Engineer: What are the target and the starting design, and how do they sit together?

Analyst: The target is a DUF1918 domain-containing protein from Agromyces, possibly just one domain of it: MEVIELRQTRELAAGDTLVNVHGRRFEVTKLVRVGRGIRVHYLTPEGDPGFFTAAPDAMSRVAAPIVVGSHAA

Engineer: And the binder?

Analyst: It is a nanobody: QVQLQESGGGLVQPGGSLRLSCIASGRTSIISEYGWFRQVPGKERTFVSGIFWATGDTYYVNSVKGRFTISRDRAKNTVYLQMNSLKPEDTAVYYCAASNLADYETYWGQGTQVTVSS

In silico complex, binder last:
Amino acid sequence: MEVIELRQTRELAAGDTLVNVHGRRFEVTKLVRVGRGIRVHYLTPEGDPGFFTAAPDAMSRVAAPIVVGSHAA
Amino acid sequence: QVQLQESGGGLVQPGGSLRLSCIASGRTSIISEYGWFRQVPGKERTFVSGIFWATGDTYYVNSVKGRFTISRDRAKNTVYLQMNSLKPEDTAVYYCAASNLADYETYWGQGTQVTVSS
Repeated sequence: MEVIELRQTRELAAGDTLVNVHGRRFEVTKLVRVGRGIRVHYLTPEGDPGFFTAAPDAMSRVAAPIVVGSHAA
Repeated sequence: QVQLQESGGGLVQPGGSLRLSCIASGRTSIISEYGWFRQVPGKERTFVSGIFWATGDTYYVNSVKGRFTISRDRAKNTVYLQMNSLKPEDTAVYYCAASNLADYETYWGQGTQVTVSS
């Protein structure tokens, strides 16, 4: 079970999963400061590269990891 | 849908110059930012330079600052990359990219080869 949380762009990290308003999932691969913004690099579900630049405090939609009480114990 | 067409690549000696062009067509009103990426065989595409369409603000990776200049011609829906003081390590296929921030969609051109060799 995944939960969608809002996270500031400055708090993203490689490996995070972004989710757009249509439910498509994108893996963050790299973040680079660019002036007063942050360029976010990502992969589509098909493995194609993409990018965008956003303000550090702009909210991004992130899928939270599944929490399992008996995980890999 | 957005289509991108690059041109201007070629063979040039070290220290030479080339100017790349990227003509955008289709639903270009949805694009917030254009970029140039480059790729050598066996490696991932890497960012080179970007430009915000509305403001004209520009960005560069450190290895090209002072040598490359990205610019735009709004009337022609065209983005340029002026490459000066070229080095052998600039040899790559250069791709134009267009980003739709709202939907996390990125459109890519077919690439144009730049070869810097004596």

Numbering is sequential along each chain, without an antibody scheme. Every structure and outcome here is computed, and none is measured. CDR3 lies along the target's strand at G50 to F52 and reaches toward L18 and F26. CDR1 and CDR2 meet the target around T53 and V34, while framework residues F37, F47 and W108 rest on its H41, F51, R39 and P49.

Engineer: What happens with Y104R and T106I in CDR3?

Analyst: Predicted affinity falls sharply, and no reliable pose emerges. Y104 normally nestles among the target's L18, V19, N20, F26, Y42 and F52, a largely hydrophobic site that probably suits arginine poorly. Isoleucine also lacks the hydroxyl of T106, which hydrogen-bonds to the target's Y42. Either mutation could be responsible.

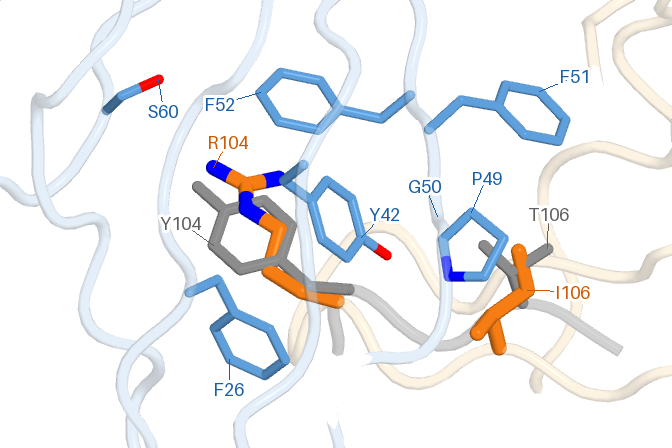
Y104R and T106I near target F26, Y42, F51 and F52, with old side chains gray, new ones orange and target residues blue. Dashes in these pictures mark polar contacts in a single prediction; the text follows the consensus of the predictions, so the two can differ.

Engineer: And S99G with D103E, in the same loop?

Analyst: The modelled interaction gets much weaker. S99 lies against the target's F51 and hydrogen-bonds to its backbone, whereas glycine only grazes it. E103 keeps the backbone bond to the target's N20. That suggests the lost serine matters, though the two mutations aren't separated.

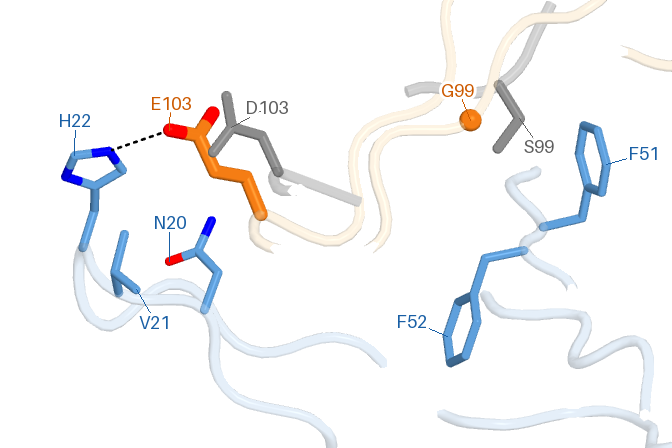
S99G and D103E beside target N20, H22, F51 and F52.

Engineer: What about G35K in CDR1?

Analyst: It is expected to hurt badly. G35 just brushes the target's F51, and with lysine the complex has no dependable pose. There is probably no room for a long, charged side chain.

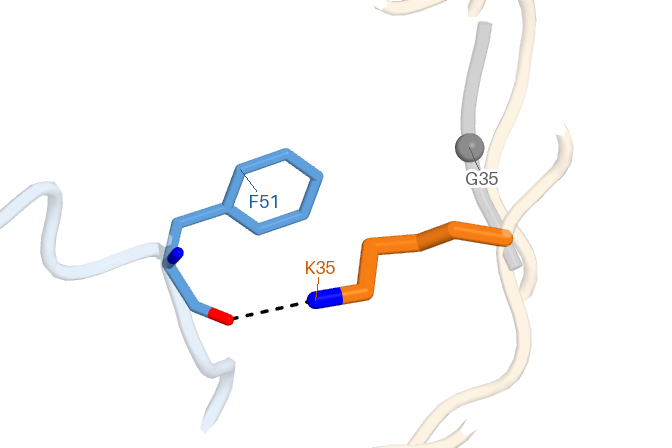
G35K next to target F51.

Engineer: How does S99W alone fare?

Analyst: This design is predicted to bind far more weakly, and its placement is uncertain. Tryptophan likely crowds the target's F51, and it lacks the hydroxyl that can bond to that backbone.

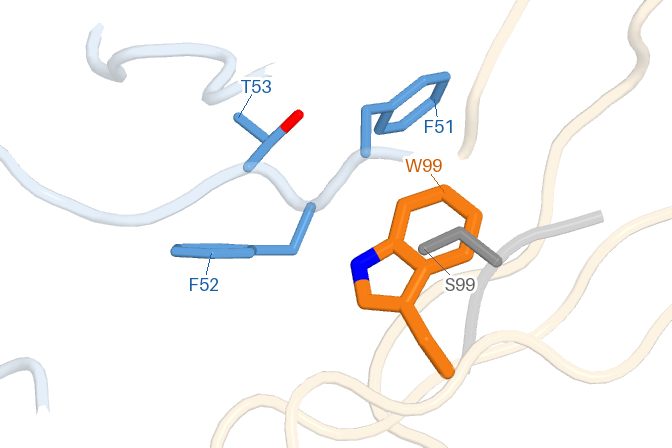
S99W alongside target F51, F52 and T53.

Engineer: What do L101H and T106M do in CDR3?

Analyst: Predicted affinity falls. H101 keeps leucine's contact with the target's F52, and adds A54 and a bond to the T53 backbone. M106 still fits against the target's G50 and F51 but loses threonine's bonds to Y42 and the F51 backbone. The binder's E105 also loses its backbone bond to Y42. Those losses plausibly outweigh the gains.

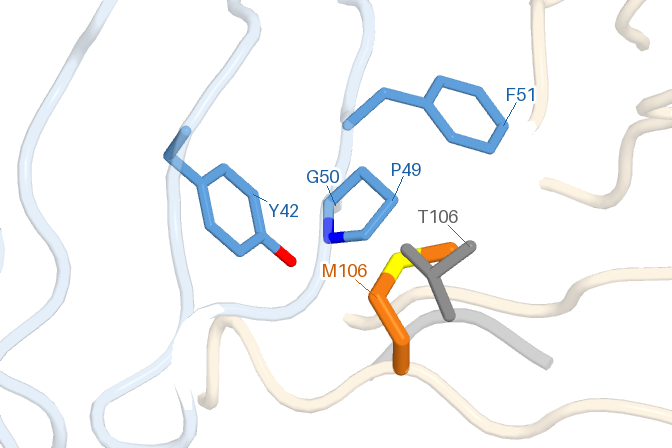
T106M among target Y42, P49, G50 and F51.

Engineer: And Y104E by itself?

Analyst: The modelled interaction gets far weaker, leaving no convincing pose. Replacing the ring with a carboxylate would put charge against the target's L18, F26 and F52, where shedding water is probably costly.

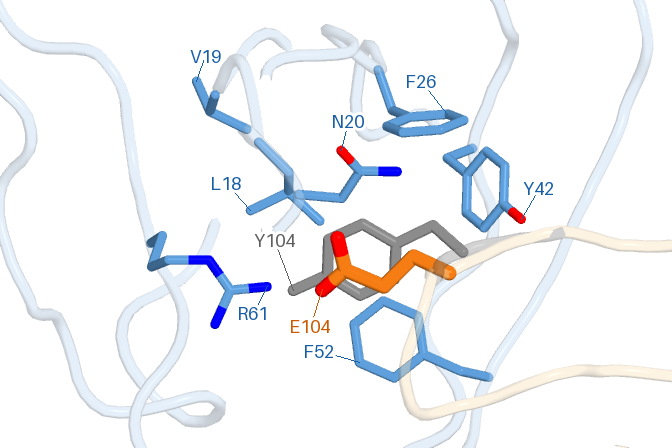
Y104E with target L18, F26, Y42 and F52.

Engineer: What comes of L101I?

Analyst: Predicted affinity rises, and this becomes the working design. Isoleucine sits against the target's F52 just as leucine does, while the binder's Y59 gains a hydrogen bond to the target's T53. Branching nearer the backbone may settle the loop differently, but the local contacts don't explain the gain.

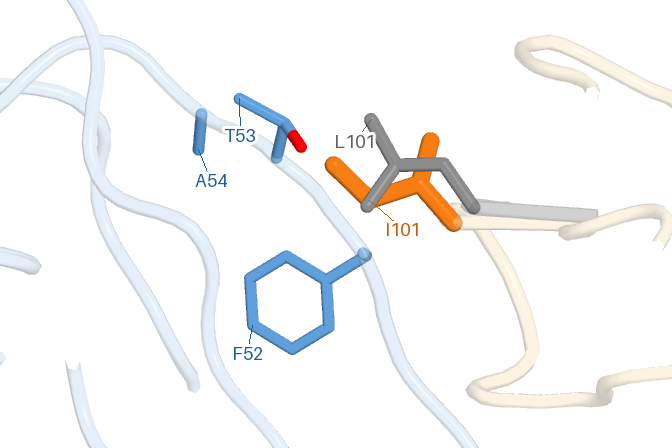
L101I near target F52, T53 and A54.

Engineer: On that design, what about E33P in CDR1 and E105D in CDR3?

Analyst: Together they are expected to hurt greatly, and the pose becomes unreliable. E33 rests on the target's F51 and bonds to both the backbone and side chain of T53, which proline's ring cannot reproduce. E105 bonds to the target's Y42 through its backbone, which aspartate retains, so proline is the likelier cause, though that is an inference.

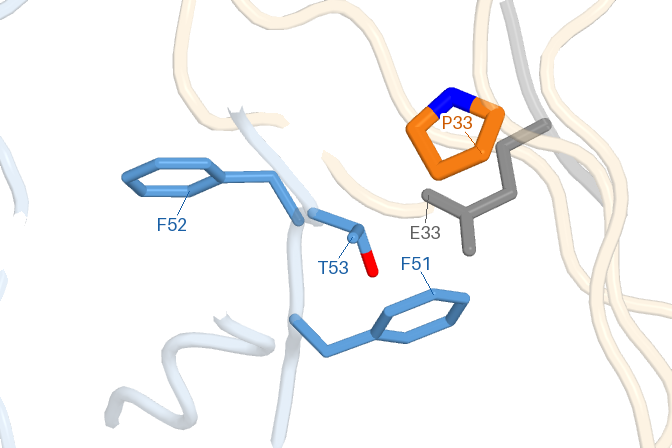
E33P beside target F51, F52 and T53.

Engineer: How about A97F with Y104V, both in CDR3?

Analyst: Predicted affinity falls steeply, with no trustworthy pose. A97 skims the target's F51, where phenylalanine may collide. Valine is hydrophobic but probably too short to fill the site of Y104, which in the working design also bonds to the target's R61 backbone.

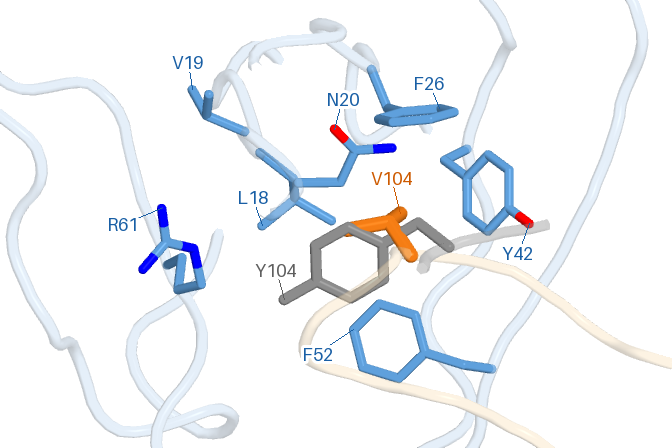
Y104V with target L18, F26, F52 and R61.

Engineer: And Y59N in CDR2 with Y104D?

Analyst: The design is predicted to bind much more weakly, and it finds no clear placement. Asparagine may not reach the target's V34 and T53 as Y59 does. Aspartate at 104 is short and charged, so it probably shares glutamate's problem.

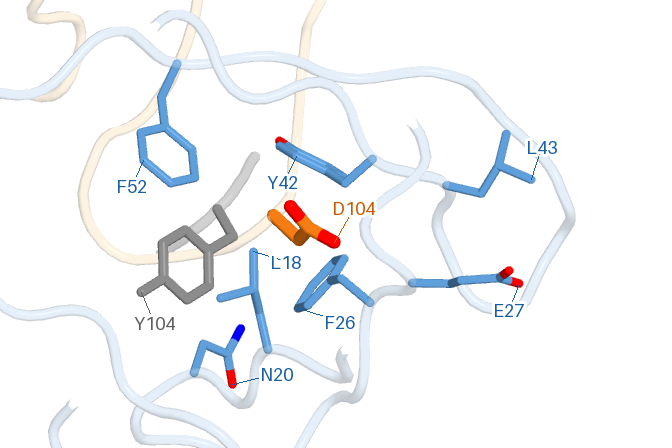
Y104D laid onto the earlier design's pose, near target L18, F26, Y42 and F52.

Engineer: What follows from the binder's F52Q, in CDR2, with D103N?

Analyst: The modelled interaction gets stronger, so both join the working design. The binder's F52 leans on the target's T53, whereas Q52 hydrogen-bonds to that residue's backbone, although the bond from Y59 to T53 disappears. N103 keeps the backbone bond to the target's N20 and drops a negative charge. The new polar pairing may help, but neither mutation can take sole credit.

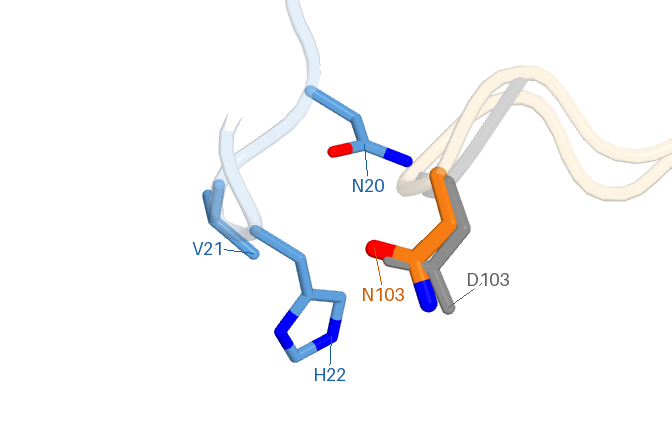
D103N beside target N20, V21 and H22.

Engineer: What about D57W and Y59H in CDR2?

Analyst: This design is predicted to bind more tightly, and both mutations carry forward. D57 has no lasting contact, but tryptophan covers the target's hydrophobic V34. H59 preserves tyrosine's contacts with the target's V34 and T53 and adds a hydrogen bond to R39. Either addition could contribute.

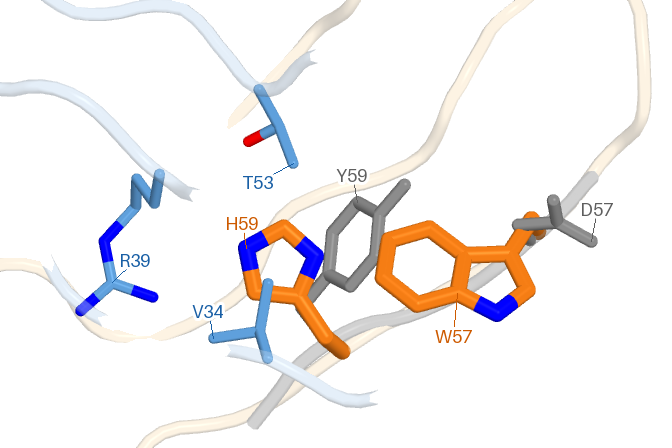
D57W and Y59H with target V34, R39 and T53.

Engineer: And H59K with A97Y?

Analyst: Predicted affinity falls a long way, and no credible pose remains. Lysine would put positive charge beside the target's R39, where histidine can accept a hydrogen bond. A97 now sits against the target's F51, so tyrosine may be too bulky. The effects can't be disentangled.

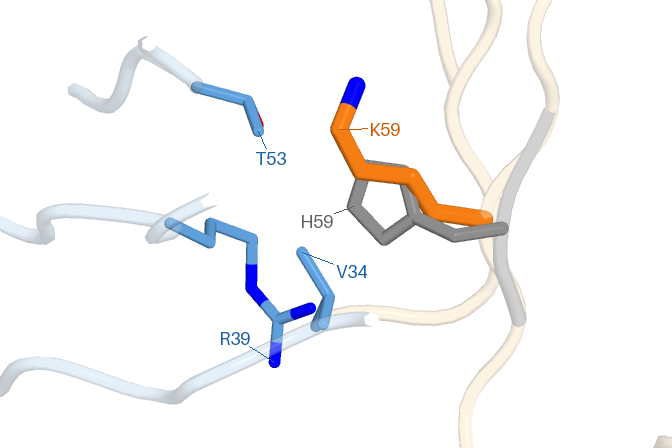
H59K laid onto the earlier design's pose, near target V34, R39 and T53.

Engineer: How does Y104M do?

Analyst: It is expected to hurt. Methionine still contacts the target's L18, N20, F26 and F52 and keeps the backbone bond to Y42, now also resting against it. It loses the V19 contact and the bond to the R61 backbone. A long hydrophobic chain seems to replace tyrosine only partly.

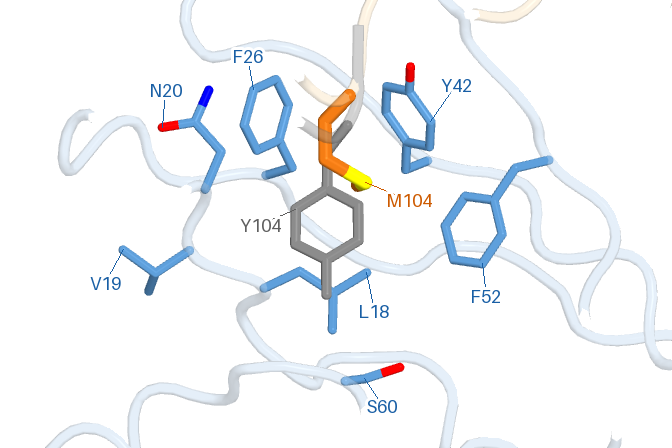
Y104M among target L18, V19, F26, Y42 and F52.

Engineer: What happens with G35S?

Analyst: The modelled interaction gets much weaker. Serine makes fuller contact with the target's F51 than glycine does, yet the binder's H59 loses its bond to R39. Even a small side chain here may push the partners out of alignment.

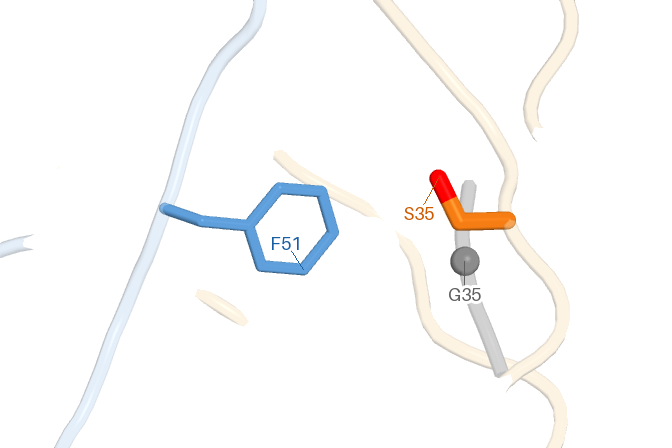
G35S next to target F51.

Engineer: And G35K with T106S?

Analyst: Predicted affinity falls heavily, without a reliable pose. Serine keeps a hydroxyl but lacks threonine's methyl group beside the target's G50 and F51. G35K alone is similarly damaging in the starting design, so this says little about serine.

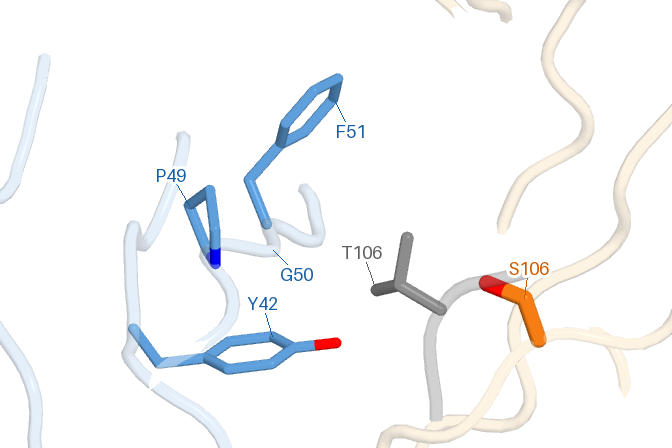
T106S near target Y42, P49, G50 and F51.

Engineer: Which design comes out best overall?

Analyst: The one carrying F52Q, D57W, Y59H, L101I and D103N: QVQLQESGGGLVQPGGSLRLSCIASGRTSIISEYGWFRQVPGKERTFVSGIQWATGWTHYVNSVKGRFTISRDRAKNTVYLQMNSLKPEDTAVYYCAASNIANYETYWGQGTQVTVSS

It is predicted to bind far more tightly than the start, with a confidently modelled interface.

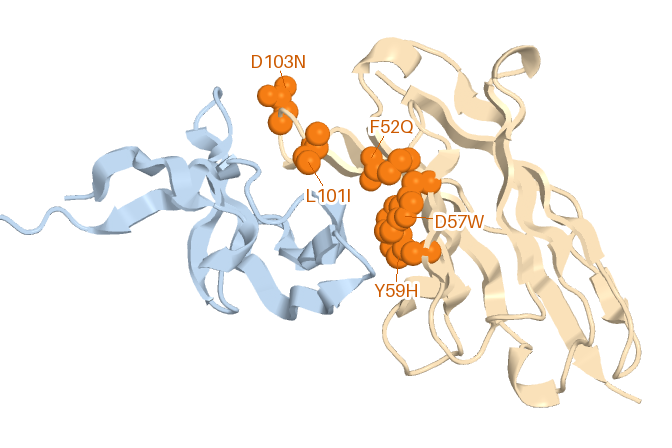
The whole final complex, with the target pale blue, the binder pale orange and side chains that differ from the start as orange spheres.

Engineer: So what does this target want from a binder?

Analyst: The predictions favor tyrosine at binder position 104, filling the hydrophobic site around the target's L18, F26 and F52, with isoleucine at 101 nearby. Along the target's F51 to T53 strand, they favor hydrogen bonding from E33, Q52, S99 and T106. W57 and H59 together suit the target's V34 and R39, and N103 keeps the backbone link to N20. Several of these preferences rest on paired mutations. The predictions argue against charged or shorter residues at 104, losing the hydroxyl at 99 or 106, and crowding the target's F51: keep glycine at 35 and probably alanine at 97.